The binder covers a patch of loops and adjoining strands on a DUF427 domain-containing protein from Rotaria socialis, where aromatic side chains lie among threonines and charged groups. The binder itself is a helical miniprotein of 93 residues. Every structure and outcome described here comes from a prediction model, and none from a binding experiment.

Target sequence: MTKTAIWNGQILAESDKTVVVENNHYFPADSIKKEFFQDSNTHTTCGWKGVASYYTIVVDGKENKDAAWYYPNTKEAANNIKGYIAFWKGVKIQ

Starting binder: GEELSEEEEQERVGQLMARYYGFGDRGRAFLHAIASPDDSDADKVEALRDFLENEDASVDEFEERLEFANRRVPNPYMRRILRNFRRLRRLLR

Backbone model:
């Protein structure tokens, strides 16, 4: 089914090819509206997925720091979500 | 070892929480946010509100989970998380 990620009144991503891992919807990299995403220096490590990189979401001058993560270089068990983007911190998945 | 990097400390905490409580990436993002030395309390409270809205546990139950983790993986990162969680919890009131 088609899923959308929405924050501050704007659609950040839309896809019918999302993957659910650990109850998070992961959106294909080509489904995001890149103008709302800024690179972040934040990283976290998951033992089986690898190192997560983050985006800060910016919509209409408002920032949602580190509100999205993705795994650019996955370990084998997570290759199905390599480069896919997941959201938290008030981003709604509908 | 006793002198783990913060990244290694984060991973040990995340692994324990995942094993016992199903804790995943959202949880890791949350713990990073509340442990941050640079983020404001307002931003941390918002992260806490969002995290709790997406959990099937009360704030009391989640604090108990953090206390369990602190007993099993007592490192500087885990101690900072528990202190900050308790402080932010008071701000929710």
């Amino acid at each position: 089914m088609t899923k959308t990620a929405i924050w501050n009144g704007q659609i950040l991503a839309e896809s019918d090819k999302t993957v659910v891992v650990e109850n998070n919807h992961y959106f294909p990299a080509d489904s995001i509206k890149k103008e709302f995403f800024q690179d972040s220096n934040t990283h976290t490590t998951c033992g089986w997925k690898g190192v997560a990189s983050y985006y800060t979401i910016v919509v209409d001058g408002k920032e949602n720091k580190d509100a999205a993560w993705y795994y650019p270089n996955t370990k084998e068990a997570a290759n199905n979500i390599k480069g896919y983007i997941a959201f938290w911190k008030g981003v709604k998945i509908q | 070892g006793e002198e783990l990097s913060e990244e290694e400390e984060q991973e040990r905490v995340g692994q324990l929480m995942a094993r016992y409580y199903g804790f995943g990436d959202r949880g890791r993002a949350f713990l990073h946010a509340i442990a941050s030395p640079d983020d404001s309390d307002a931003d941390k409270v918002e992260a806490l509100r969002d995290f709790l809205e997406n959990e099937d546990a009360s704030v009391d139950e989640f604090e108990e989970r953090l206390e369990f983790a602190n007993r099993r993986v007592p490192n500087p990162y885990m101690r900072r998380i528990l202190r900050n969680f308790r402080r932010l919890r008071r701000l929710l009131r």

At the outset, the binder's helix 1 reaches target Thr45 and Gly47, helix 2 spans Tyr26, Trp69, Tyr71 and Trp88, and helix 3 meets Trp88, Lys89 and Gly90. Each trial makes swaps in the binder and is compared with the baseline, the best design up to that point.

## Trial 1: F30L, D50L and D56G

Together, F30L in helix 2, D50L in helix 3 and D56G in a loop are predicted to be beneficial, and they enter the baseline. Leu30 rests against target Trp88, as the phenylalanine did. Leu50 gives up the aspartate's hydrogen bonds to the backbone of target Lys89 and Gly90 but still leans on Lys89, whose long aliphatic stem can suit a nonpolar neighbour. Position 56 has no lasting target contact in either form. The gain cannot be assigned to any one swap.

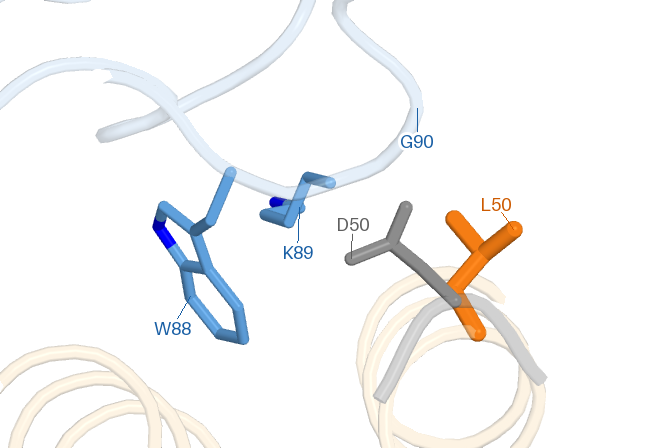
D50L beside target Trp88, Lys89 and Gly90, with the old side chain gray, the new one orange and target residues blue, as in all close-ups. These views use one predicted model apiece and draw its polar contacts as dashes; some don't hold up in repeat predictions, and the text doesn't count them.

## Trial 2: R28Q

R28Q, in helix 2, ranks worse and is set aside. The arginine lies against target Cys46 and hydrogen-bonds to the Thr45 backbone, whereas the shorter glutamine only grazes Thr44 and Thr45. In this background, losing that reach seems to outweigh removing a positive charge near target Lys49.

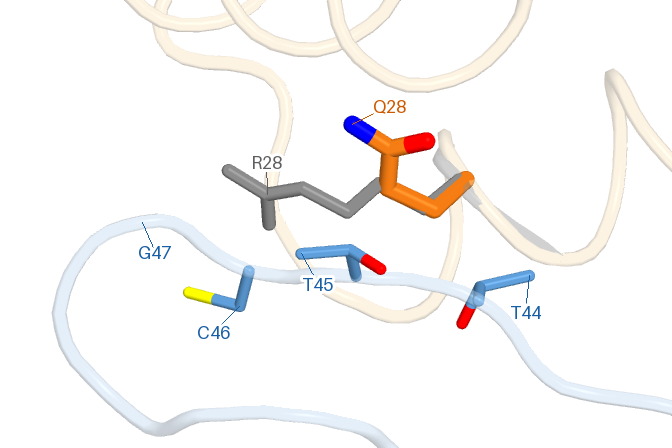
R28Q with target Thr44, Thr45, Cys46 and Gly47.

## Trial 3: E11V, R26P and V73Y

Combining E11V in helix 1, R26P in helix 2 and V73Y in a loop makes the design far less likely to bind, by the model, so the baseline stands. No reliable placement emerges. Binder Glu11 had touched target Thr45, and Val73 had no persistent contact. Arg26 had hydrogen-bonded to target Asn24 and the Phe87 backbone while lying against Trp69 and Trp88. Proline cannot reproduce this and tends to disrupt helices, making it a plausible but unproven cause.

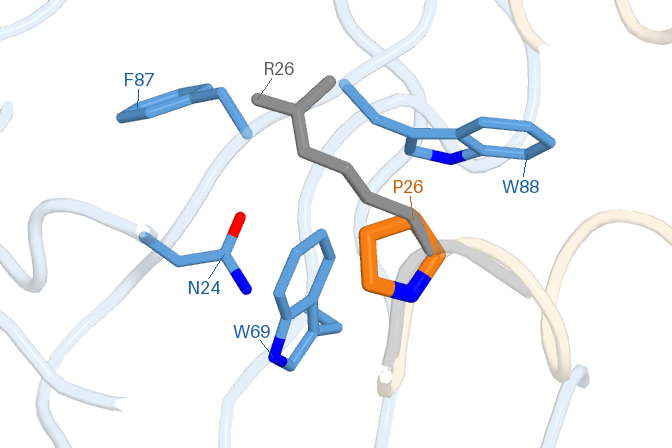
R26P, overlaid on the earlier design's pose, with target Asn24, Trp69, Phe87 and Trp88.

## Trial 4: D25E

D25E, in helix 2, is far inferior by the score and is discarded. Binder Asp25 hydrogen-bonds to target Tyr26 and Tyr71, forms a salt bridge with Lys49 and fits against Trp69, all close to the like-charged Glu22. With glutamate, the model cannot dock the binder confidently. Since the charge is unchanged, the extra methylene probably pushes the carboxylate out of register with its partners.

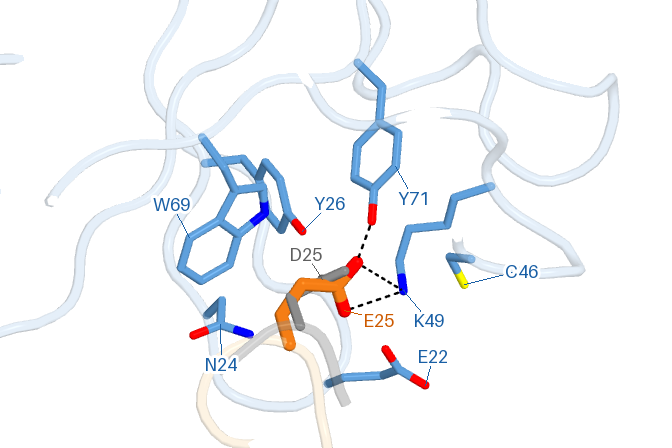
D25E among target Glu22, Tyr26, Lys49, Trp69 and Tyr71.

## Trial 5: D38W

The loop swap D38W is expected to hurt badly and is not kept. The aspartate only brushes target Lys65, and the tryptophan finds no stable partner, although binder Glu11 gains a hydrogen bond to the target's Gly47 backbone. These small changes do not explain so large a drop.

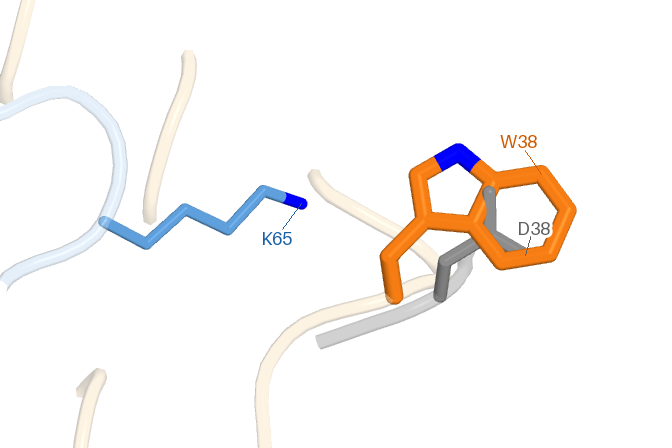
D38W near target Lys65.

## Trial 6: Q10Y

With Q10Y in helix 1, the design ranks worse, leaving the baseline in place. Glutamine skims target His43 and Thr44, while tyrosine makes no consistent contact. Binder Arg26 also trades its hydrogen bond to the target's Phe87 backbone for one to the Asn23 backbone. The ring apparently adds bulk without finding a surface to cover.

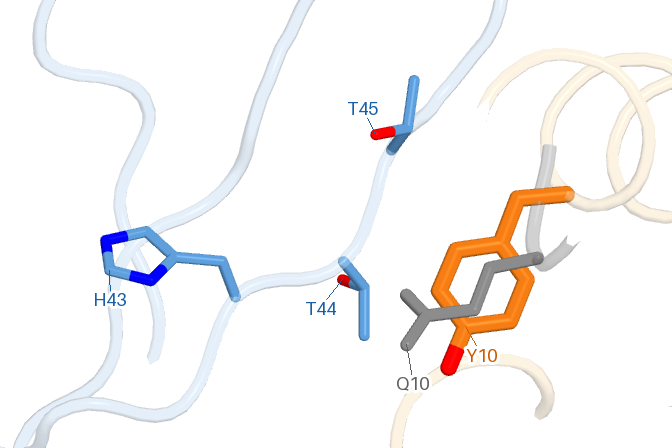
Q10Y near target His43, Thr44 and Thr45.

## Trial 7: E11V

On its own, E11V in helix 1 is superior by the score and joins the baseline. Both side chains sit against target Thr45. Valine may be the better match for the threonine's methyl group, since it covers it without bringing a charge to the interface.

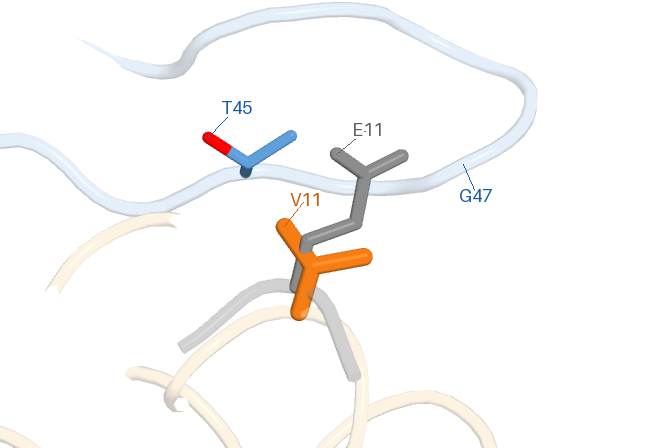
E11V with target Thr45 and Gly47.

## Trial 8: V73Y

The loop swap V73Y is expected to help and is carried forward. Neither residue holds a contact with the target, so the effect is presumably indirect. In helix 1, binder Gln15 now meets target Thr44 and hydrogen-bonds to the Thr45 backbone, and Leu16 reaches Thr45, while Arg26 loses its bond to the Phe87 backbone. With E11V and V73Y both favorable, R26P becomes the likeliest cause of the drop in trial 3.

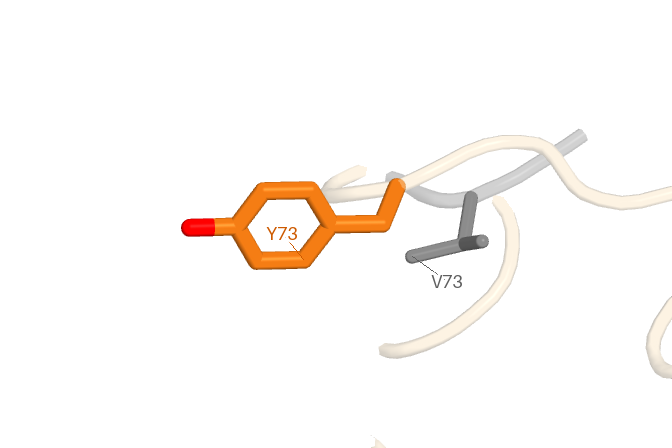
V73Y, with no target residue near enough to draw.

## Trial 9: L30T, D39T and A47L

L30T in helix 2, D39T in a loop and A47L in helix 3 are jointly predicted to be strongly deleterious, and none is retained. The binder's position becomes uncertain. In the baseline, Leu30 covers target Trp88, Asp39 forms a salt bridge with Lys65, and Ala47 sits against Lys89. Reduced nonpolar cover, a lost charge pair and crowding could each contribute.

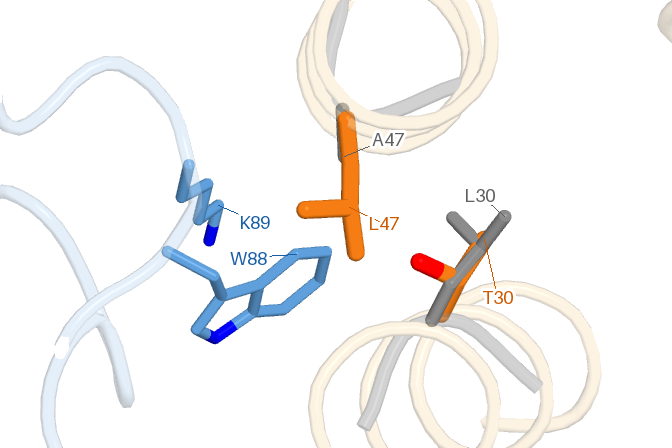
A47L and L30T, overlaid on the earlier design's pose, with target Trp88 and Lys89.

## Trial 10: Q15H and R19I

The helix 1 pair Q15H and R19I ranks far worse and is dropped. Binder Gln15 had engaged target Thr44 and the Thr45 backbone, and Arg19 had lightly touched Trp48. Neither replacement maintains a contact, and binder Leu16 leaves Thr45. Helix 1 seems to loosen from this loop, though the responsible swap is not isolated.

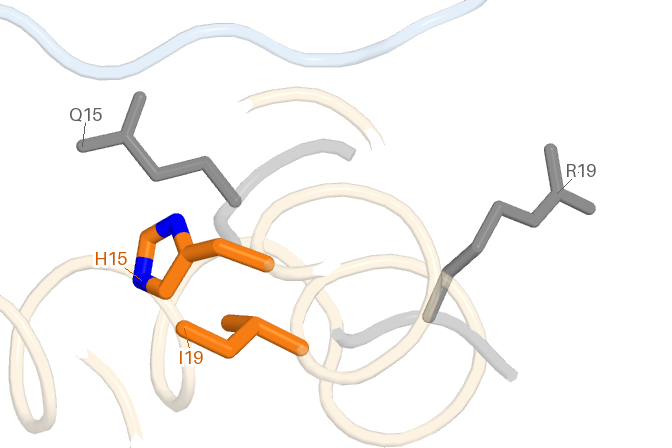
Q15H and R19I, with the old binder overlaid on the new pose and no target residue near enough to draw.

## Trial 11: A69V

A69V, in helix 4, is far inferior by the score, and alanine stays. Neither side chain engages the target, yet binder Gln15 and Leu16 lose their contacts with the Thr44–Thr45 stretch, and Glu7 and Val11 meet Thr45 instead. The branched valine may disturb the binder's own packing and so shift helix 1.

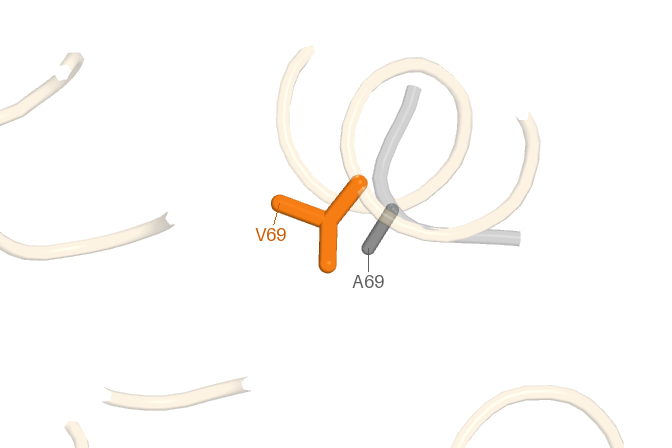
A69V, with no target residue in drawing range.

## Trial 12: R19E and R28Q

R19E in helix 1 and R28Q in helix 2 make the design more likely to bind, by the model, and both pass into the baseline. Where Arg19 only skimmed target Trp48, Glu19 lies against Cys46 and hydrogen-bonds to the Gly47 backbone. Gln28 gives up the arginine's packing with Thr44 and Cys46 but removes its charge from near Lys49, and binder Leu16 leaves Thr45. R28Q alone ranked worse earlier, so it may be acceptable here because Glu19 takes over at Cys46.

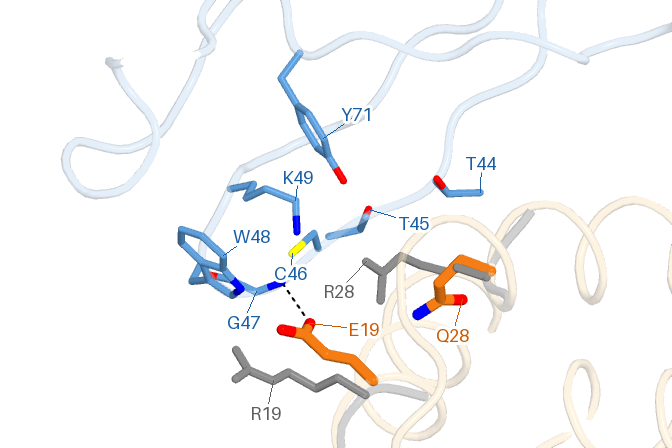
R28Q and R19E along the target loop from Thr44 to Lys49.

## Trial 13: R12K, R26E and L30D

R12K in helix 1, with R26E and L30D in helix 2, is expected to hurt severely and is rejected. No dependable binding arrangement remains. Binder Arg12 had touched target Thr45, Arg26 had bridged Asn23, Asn24, Trp69 and Trp88, and Leu30 had covered Trp88. Carboxylates are poor partners for tryptophan ring faces, and Glu26 could also be repelled by target Glu22, but the swaps cannot be judged separately.

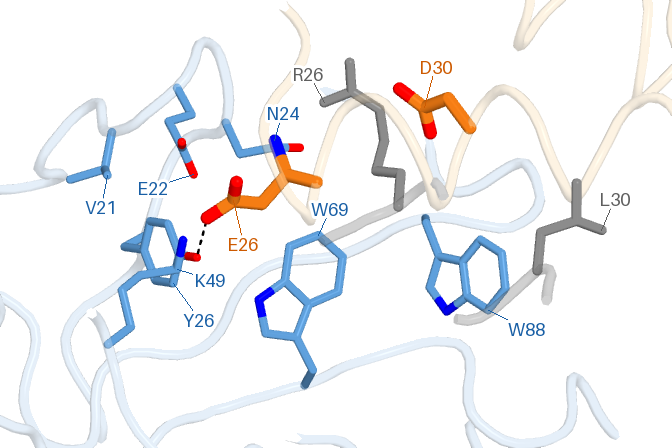
R26E and L30D with target Glu22, Asn24, Trp69 and Trp88.

## Trial 14: A29K and L30I

The neighbouring helix 2 swaps A29K and L30I rank far worse and are not adopted. Binder Ala29 had nestled against target Tyr54 and Trp88, with Leu30 also on Trp88, and the variant has no trustworthy placement. Lysine may be too large for the alanine's space, although isoleucine's different branching could also matter.

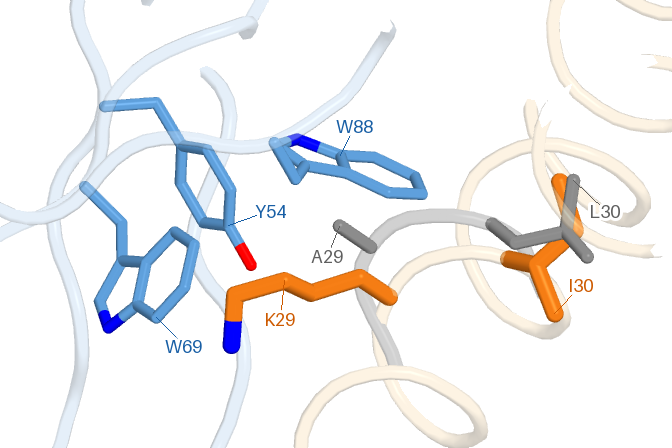
A29K and L30I with target Tyr54, Trp69 and Trp88.

## Trial 15: E19F

E19F, in helix 1, is predicted to be deleterious, so the baseline keeps glutamate. Phenylalanine retains contact with target Cys46 and adds Trp48, but cannot hydrogen-bond to the Gly47 backbone. Binder Leu16 regains Thr45, while Asp25 loses its packing against Tyr71. The polar bond appears to be worth more here than added nonpolar surface.

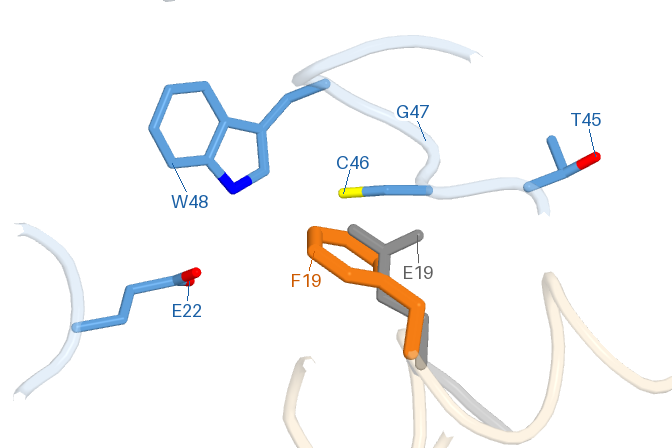
E19F beside target Cys46, Gly47 and Trp48.

## Trial 16: A29V

After A29V in helix 2, the design is far less likely to bind, by the model, and the swap is discarded. Alanine's methyl group fits against target Tyr54 and Trp88, but with valine the binder cannot be placed with confidence. Even this modest enlargement seems too much for the space, consistent with the result for lysine in trial 14.

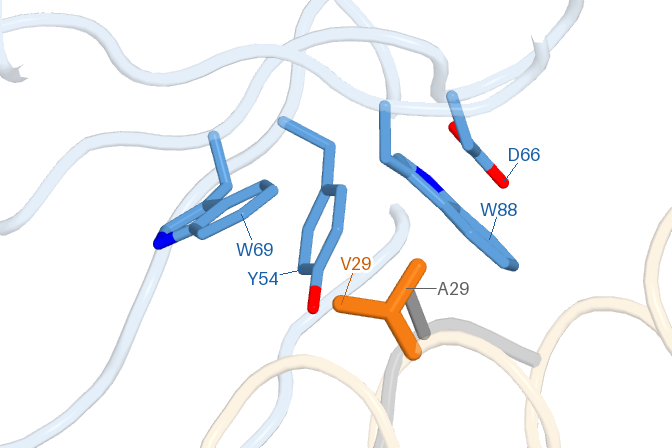
A29V among target Tyr54, Asp66, Trp69 and Trp88.

## Trial 17: R12L

R12L, in helix 1, is far inferior by the score and is left out. Arginine rests against target Thr45, whereas leucine keeps no regular contact. Binder Gln15 also loses Thr44 and Thr45, and Glu19 no longer lies against Cys46. The long arginine may help seat the whole helix along this loop.

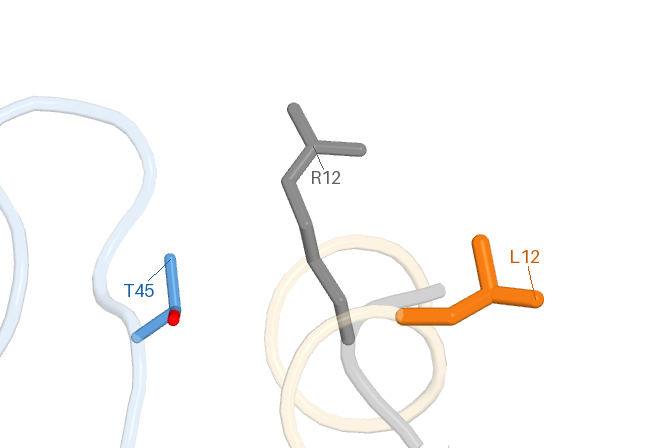
R12L near target Thr45.

## Trial 18: R26K, L30E and D38E

R26K and L30E in helix 2, together with the loop swap D38E, rank far worse, and the baseline is unchanged. Lys26 preserves the arginine's contacts with target Asn24, Trp69 and Trp88 but loses the hydrogen bond to the Asn23 backbone. Glu30 still meets Trp88, now placing a charge against its ring, and Glu38 brushes Lys65 where the aspartate had no lasting contact. Most contacts survive, so their chemistry may be what suffers, though no single swap can be blamed.

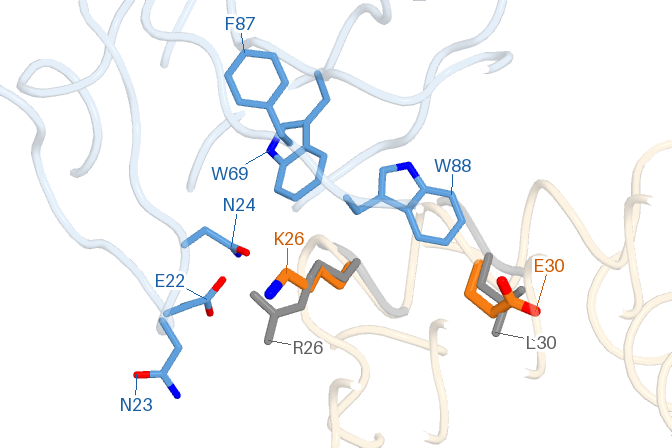
R26K and L30E with target Asn23, Asn24, Trp69 and Trp88.

## The resulting design and its target

The best design overall comes from trial 12 and carries E11V, R19E, R28Q, F30L, D50L, D56G and V73Y. It ranks far better than the starting binder, and its interface is predicted with confidence.

Final binder: GEELSEEEEQVRVGQLMAEYYGFGDRGQALLHAIASPDDSDADKVEALRLFLENEGASVDEFEERLEFANRRYPNPYMRRILRNFRRLRRLLR

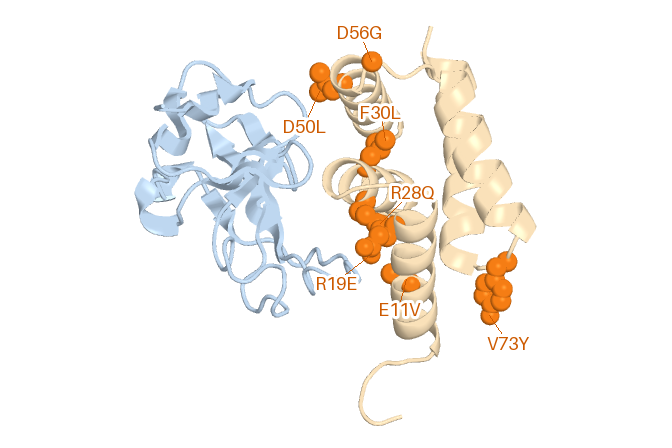
The final complex, with the target pale blue, the binder pale orange and side chains that differ from the start as orange spheres.

The predictions favor a binder whose helix 2 closely fits the target's aromatic patch. That means a short acid, Asp25, for target Tyr26, Tyr71 and Lys49, and a very small residue, Ala29, against Tyr54 and Trp88. Arg26 spans target Asn23, Asn24 and both Trp69 and Trp88, while nonpolar Leu30 covers Trp88, although changes at these two positions were tested only in combination.

Along the target's Thr44–Gly47 loop, the model prefers the long Arg12 in helix 1, with Gln15 and Glu19 as hydrogen-bonding partners for the backbone. At the margins, binder His32 meets target Thr42 and Thr44, Asp39 pairs with Lys65, and the nonpolar Ala47 and Leu50 flank Lys89.

The predictions argue against enlarging binder positions 25 and 29, and against aromatic rings at 10, 19 and 38. More tentatively, they disfavor proline or an acid at 26 and polar residues at 30. Positions away from the interface also need care, with the model favoring alanine over valine at 69 and tyrosine over valine at 73.